# Refining a nanobody against an Alistipes BACON domain-containing protein

Target, a BACON domain-containing protein from Alistipes: MPLAACDDNNPETTDSAVVYTAEGSVNAGDVEKSITLYTTCDWTAAGDEWIMVEPAGGSRGIFAVRLSFGANGTGSPRTGTVTFTAGSCKETYTFTQKAE

Starting nanobody, numbered sequentially along the chain: EVQLVESGGGVVQPGRSLRLSCAASGFTISSYTHHWVRQAPGKGLEWIGNIDSSGDTAYNPSLKSLVTISRDDSTNTLYLQMNSLRAEDTAIYYCAREDFSSGAGGFGYWGKGTLVTVSS

A model of the two together, with the target as the first chain:
Amino acid sequence: MPLAACDDNNPETTDSAVVYTAEGSVNAGDVEKSITLYTTCDWTAAGDEWIMVEPAGGSRGIFAVRLSFGANGTGSPRTGTVTFTAGSCKETYTFTQKAE
Amino acid sequence: EVQLVESGGGVVQPGRSLRLSCAASGFTISSYTHHWVRQAPGKGLEWIGNIDSSGDTAYNPSLKSLVTISRDDSTNTLYLQMNSLRAEDTAIYYCAREDFSSGAGGFGYWGKGTLVTVSS
């Protein structure tokens, strides 16, 4: 029985990606946060241009992934998006960085 | 040297509670995020939850009602409280410290684990 954390995919795939960390907000002065990722296969990650993702890929398993984004000096709240791809599965994590 | 040592495992009857300890040495436990992870026989690793430097916790939704993670900064020790134990909770339980300076998937330091067997 395949495990699926993602939308409809090839029925023979067991590809899965789950982000255990709740979505939410960080303060304007926060510069990074950590999230917990579980995958059943090799994966890659890509974030918005202003977000560095480390590691940006790996084999299957459980990972702590650091998102680095710097303080929010833009004057408005901003939403960050990171997409994890594990085989045919895509999992999106979003967060909001408050304004000062 | 950085070390994490789990203890408190053993054989326990279903329905009972158990508290595991993770003693840290070589670093200050409150400076890092720590995770509890378990591996049941013949299964892959299962994330239980974590506690960050501020003391905020997050949990695997399937386990959230049964477990609590805490930290005692004065003794440099991490705890996992488990309640209403079931046979499927039989596993080796590990604590791990986040470390992003290595290629180890964000978990740079692991304890050797402590075995919990839930059996009547």
């Amino acid at each position: 029985m395949p495990l699926a954390a993602c939308d409809d995919n090839n029925p023979e795939t067991t590809d899965s990606a789950v982000v255990y960390t709740a979505e939410g907000s960080v303060n304007a002065g926060d510069v990074e946060k950590s999230i917990t990722l579980y995958t059943t296969c090799d994966w890659t990650a890509a974030g918005d241009e202003w977000i560095m993702v480390e590691p940006a890929g790996g084999s299957r398993g459980i990972f702590a992934v650091r998102l680095s984004f710097g303080a929010n000096g833009t004057g408005s709240p901003r939403t960050g998006t990171v997409t994890f791809t594990a085989g045919s599965c895509k999992e999106t994590y979003t967060f909001t960085q408050k304004a000062e | 040297e950085v070390q994490l040592v789990e203890s408190g495992g053993g054989v326990v009857q279903p329905g009972r509670s158990l508290r595991l300890s993770c003693a840290a040495s070589g670093f200050t436990i409150s400076s890092y995020t720590h995770h509890w992870v378990r591996q049941a026989p013949g299964k892959g690793l299962e994330w239980i939850g974590n506690i960050d430097s501020s003391g905020d916790t997050a949990y695997n939704p399937s386990l959230k009602s049964l477990v609590t993670i805490s930290r005692d900064d004065s003794t440099n020790t991490l705890y996992l409280q488990m309640n209403s134990l079931r046979a499927e909770d039989t596993a080796i339980y590990y604590c791990a410290r986040e470390d992003f300076s290595s290629g180890a998937g964000g978990f740079g330091y692991w304890g050797k684990g402590t075995l919990v067997t839930v059996s009547s």

All structures and effects on binding described here were predicted by a model, not measured in a laboratory.

## 1. T33I

The substitution T33I in the binder's CDR1 improved predicted binding. Threonine had made no consistent contact with the target, whereas isoleucine just reached target S34. The larger, nonpolar side chain may have filled a little space at the edge of the interface, although so light a contact is a thin explanation. This variant became the incumbent.

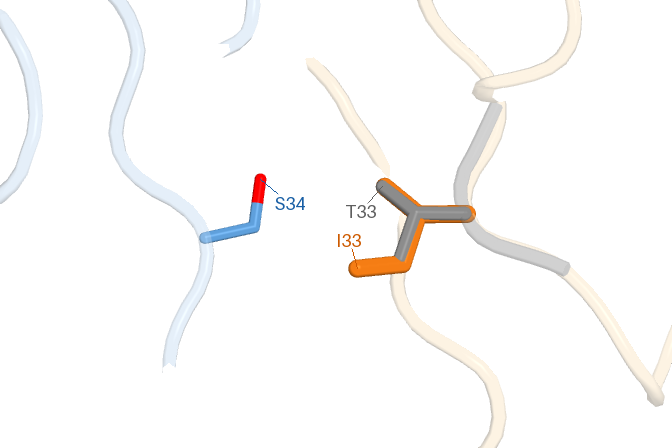
T33I near target S34, with the old side chain in gray, the new one in orange and the target in blue. In every panel, a dashed line is a polar contact in that particular model; a bond that most other predictions lack is treated as absent in the text.

## 2. S102G

With S102G in CDR3, the nanobody was expected to be a weaker binder, and the incumbent stayed. Neither residue held a contact with the target, so the contacts did not explain the loss. Glycine may have made the loop more flexible and costlier to order.

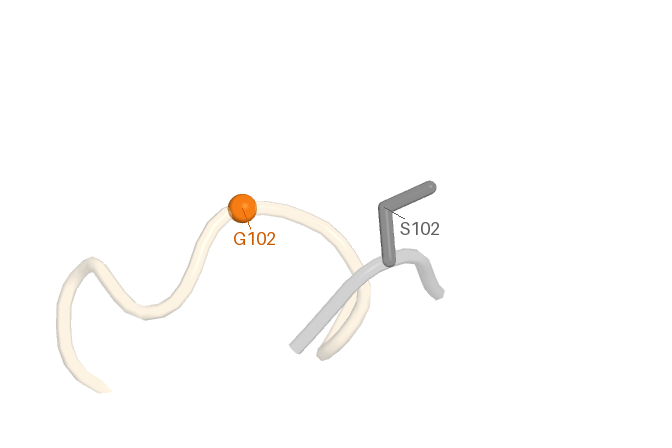
S102G, with no target residue near enough to be drawn.

## 3. A104P

Placing A104P in CDR3 greatly reduced predicted binding. Neither alanine nor proline engaged the target consistently. Proline restricts the backbone and removes an amide hydrogen, so the cause may have been the shape of the loop.

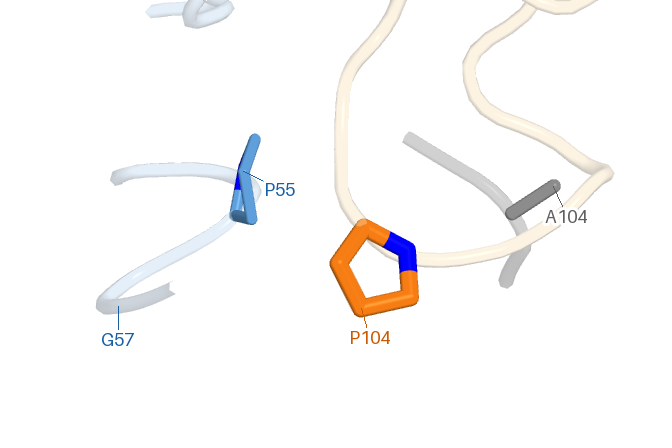
A104P with target P55 and G57.

## 4. G105I

The CDR3 variant G105I was far inferior to the incumbent by the score. Glycine had grazed target P55 and A64, and isoleucine rested more firmly against P55. The added packing did not pay off, perhaps because a bulky, branched residue kept the loop from lying close to the target.

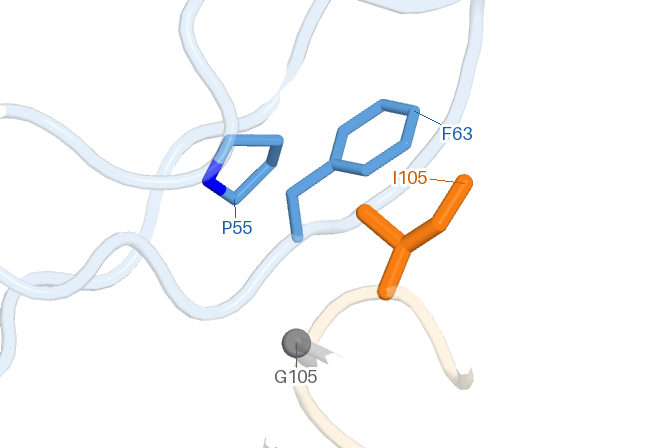
G105I with target P55 and F63.

## 5. F107H

F107H, also in CDR3, was expected to reduce affinity sharply. Phenylalanine had lain against I62, F63 and A64, a hydrophobic stretch of a target strand. With histidine, no reliable bound arrangement emerged, which suggests that a smaller, more polar ring suited this surface poorly.

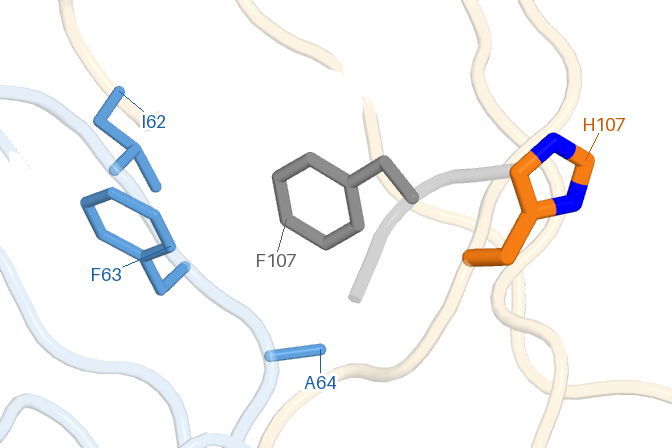
F107H overlaid on the incumbent's pose, with target I62, F63 and A64.

## 6. E98P

After E98P in CDR3, predicted binding was greatly reduced. Glutamate had formed a hydrogen bond with target S34 and leaned on target A64, but the proline variant could not be placed with confidence. Either the loss of the long polar side chain or a constrained backbone could have been responsible.

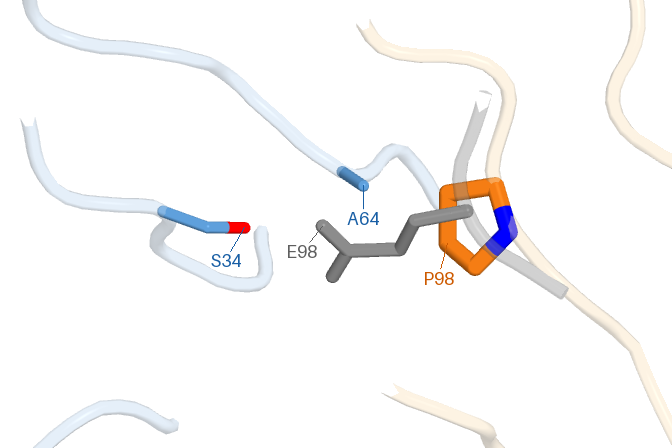
E98P overlaid on the incumbent's pose, with target S34 and A64.

## 7. E98D

The E98D variant was expected to be a much weaker binder than the incumbent. Aspartate kept the negative charge and was only one methylene shorter, yet the modelled complex became uncertain. Charge alone therefore seemed insufficient, and glutamate's reach toward target S34 and A64 probably mattered.

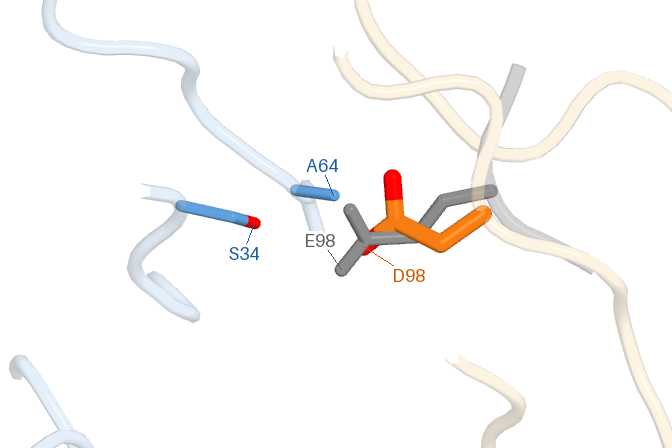
E98D overlaid on the incumbent's pose, with target S34 and A64.

## 8. A104M

A104M left predicted binding essentially unchanged and was not carried forward. Methionine, like alanine, found no lasting partner on the target. This tolerance of a larger side chain supported the idea that proline's earlier penalty arose in the backbone.

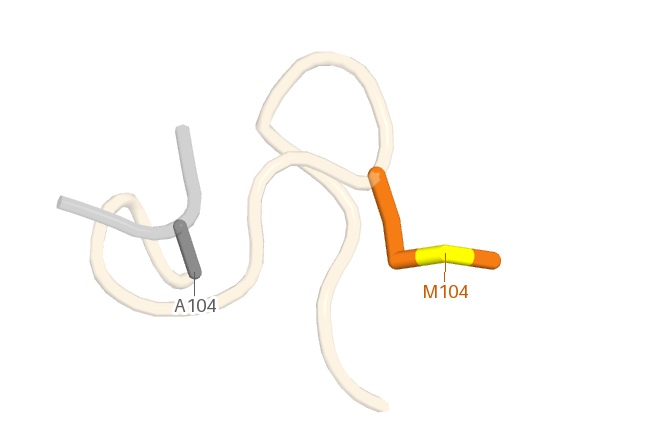
A104M, with no target residue close enough to show.

## 9. F107V

Introducing F107V was expected to reduce affinity severely. Where phenylalanine had covered target I62, F63 and A64, valine gave no dependable pose. Valine is hydrophobic but small, so this patch appeared to need a broad side chain as well as a nonpolar one.

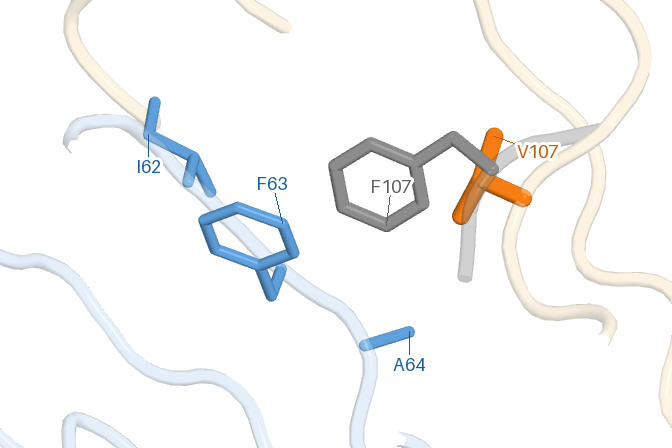
F107V overlaid on the incumbent's pose, with target I62, F63 and A64.

## 10. F100L

The CDR3 substitution F100L was expected to enhance affinity, and it joined T33I in the incumbent. Phenylalanine had pressed against target A64, V65 and R66, while leucine only brushed R66.

The binder also shifted on the target. In its framework, V37 gained packing against target I62, and the backbone of binder L45 formed hydrogen bonds with target Y20 and Y38. Binder N60 and P61 left target Y20, and binder E98 lost its hydrogen bond to target S34. The smaller side chain plausibly let the framework settle into a better fit, which would explain how giving up local contact could help the whole interface.

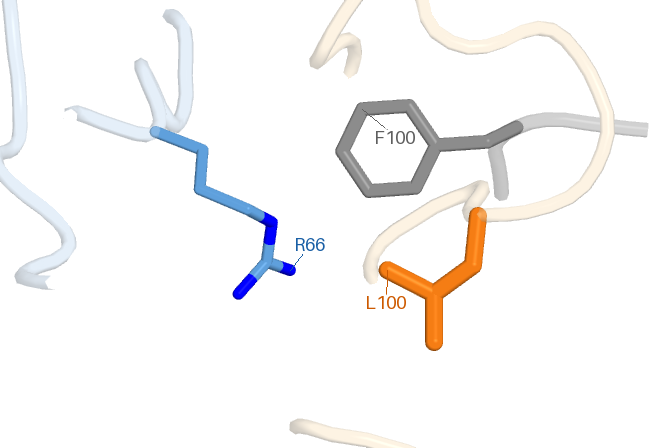
F100L with target R66.

## 11. A104P

On the new incumbent, A104P was inferior by the score and was set aside. Alanine had lightly touched target P55 and F63, and proline packed against target E54 and P55. The penalty was milder than before, possibly because this packing partly offset the cost of a stiffer backbone.

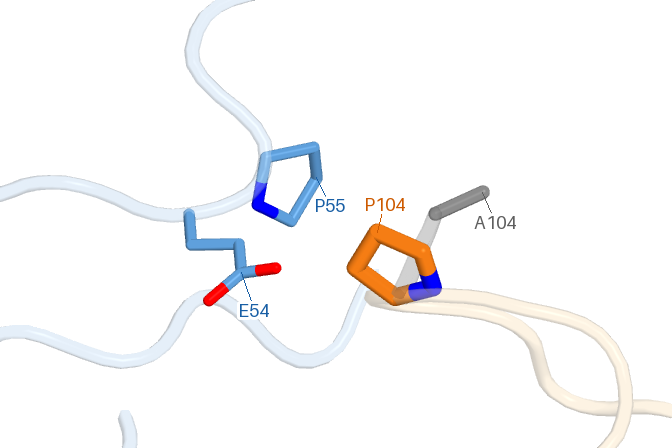
A104P with target E54 and P55.

## 12. G105A

G105A strongly reduced predicted binding. The glycine backbone had been hydrogen-bonded to the backbone of target A64, whereas alanine lost that bond and merely skimmed target F63. Such a bond brings two main chains close together, and even a methyl group may have hindered the approach.

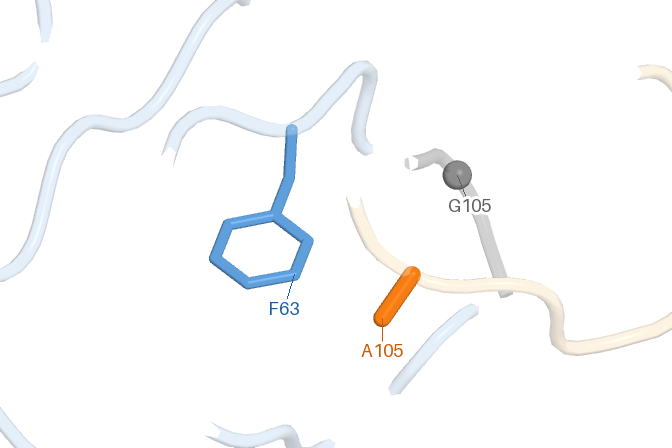
G105A with target F63.

## 13. G105D

With G105D, the design was expected to be a far weaker binder. Aspartate kept the backbone bond to target A64 and packed against target F63, but the pose moved. Binder E98 regained its hydrogen bond to target S34, while binder E46 and P61 lost their packing against target Y20 and A22, respectively. Keeping the backbone bond was evidently not enough, and making room for a side chain may have cost the framework its fit.

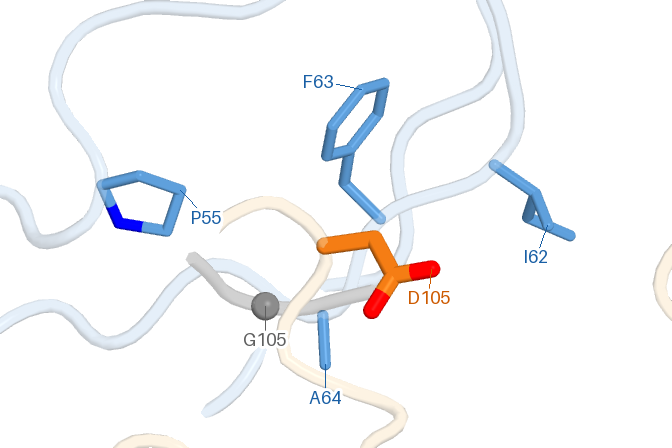
G105D with target P55, I62, F63 and A64.

## 14. F107Y

For F107Y, predicted binding was about the same, so the incumbent kept phenylalanine. Of target I62, F63 and A64, tyrosine retained packing only against I62. Its six-membered aromatic ring apparently supplied what histidine and valine had lacked, while the hydroxyl brought no evident gain.

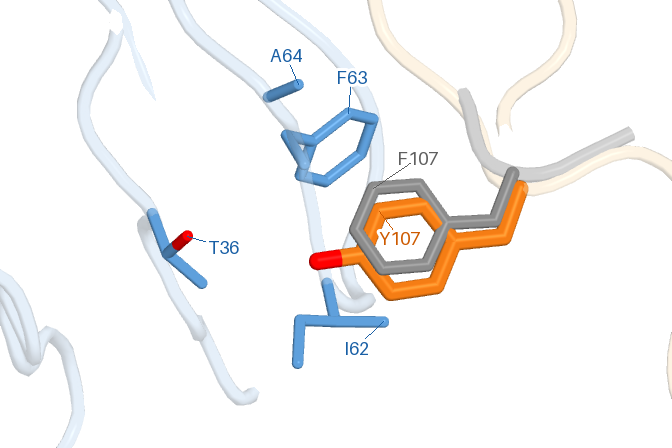
F107Y with target T36, I62, F63 and A64.

## 15. T57K

The CDR2 variant T57K was roughly level with the incumbent by the score and was not adopted. Neither threonine nor lysine made a persistent target contact, which probably explains why the extra length and positive charge mattered little.

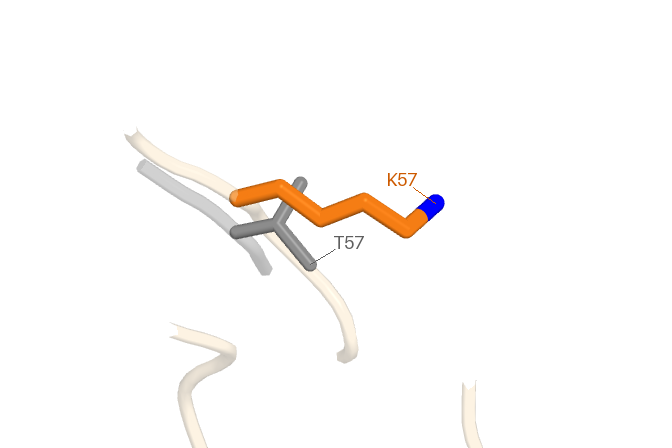
T57K, with no target residue near enough to appear.

## 16. G106E

G106E in CDR3 improved predicted binding and was added to the incumbent. Glycine had made glancing contact with target I62 and F63, and glutamate did so with F63 alone. No new hydrogen bond or salt bridge appeared, so the contacts left the gain unexplained. One possibility is that replacing glycine steadied the loop.

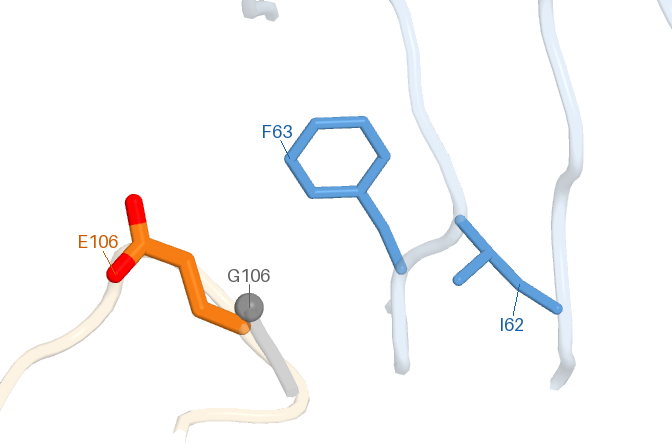
G106E with target I62 and F63.

## 17. G105A

Tried beside the binder's new E106, G105A was expected to reduce affinity, though less than before, and glycine stayed. This time alanine preserved the backbone bond to target A64 and packed against target P55 and A64. However, binder F107 lost its packing against target F63, suggesting that the methyl group was accommodated at a neighbour's expense.

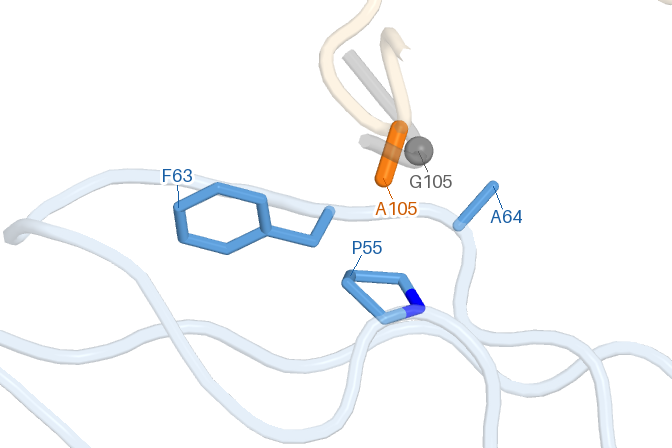
G105A with target P55, F63 and A64.

## 18. F107R

The F107R variant was far inferior by the score and was discarded. Phenylalanine's fit against target I62, F63 and A64 gave way to a complex that could not be modelled reliably. Arginine is large, but its flexible, charged side chain was probably a poor match for this nonpolar patch.

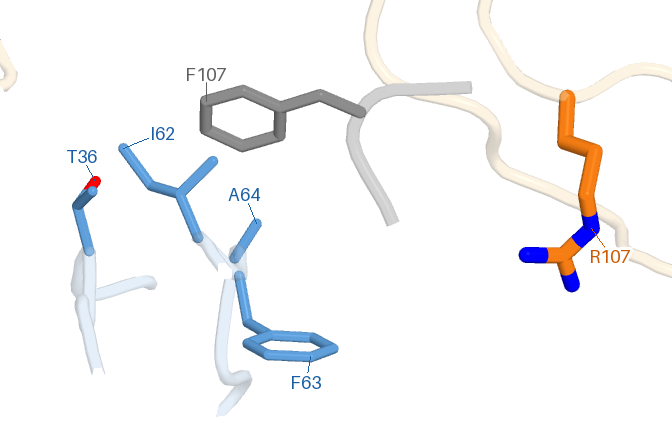
F107R overlaid on the incumbent's pose, with target T36, I62, F63 and A64.

## The final design and what the target favors

The best design combined T33I, F100L and G106E. It had a confidently modelled interface and was expected to be a much stronger binder than the starting nanobody.

Final sequence: EVQLVESGGGVVQPGRSLRLSCAASGFTISSYIHHWVRQAPGKGLEWIGNIDSSGDTAYNPSLKSLVTISRDDSTNTLYLQMNSLRAEDTAIYYCAREDLSSGAGEFGYWGKGTLVTVSS

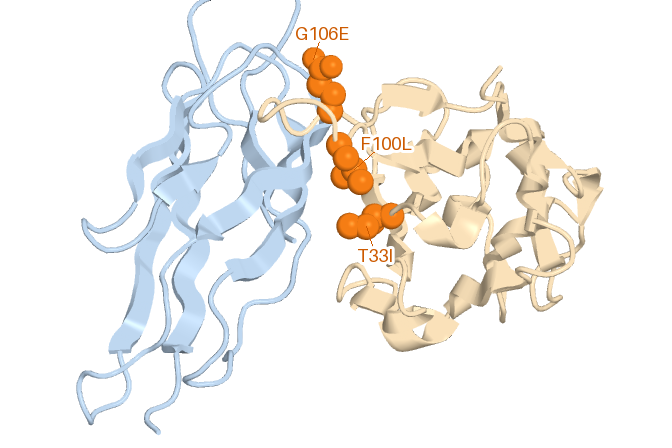
The final complex, with the target in pale blue, the binder in pale orange and the side chains that differ from the start as orange spheres.

The predictions favor a binder that covers the target strand from I62 to A64 with both CDR3 and framework. In the final model, binder V37, L45, W47 and W110 gathered around target I62. Binder L45, E46 and W47 also engaged target Y20, with further contacts from L45 to target Y38, W47 to target T36 and P61 to target A22. These framework positions were never varied, so their role is inferred from contacts alone.

In the binder's CDR3, the predictions favor a large aromatic residue, phenylalanine or tyrosine, at 107, glycine at 105 for backbone pairing with target A64, and the full length of glutamate at 98. They also prefer leucine to phenylalanine at 100, glutamate to glycine at 106 and, in CDR1, isoleucine to threonine at 33, although each made only light contact. They argue against proline at 98 or 104, aspartate at 98, a side chain at 105, and histidine, valine or arginine at 107.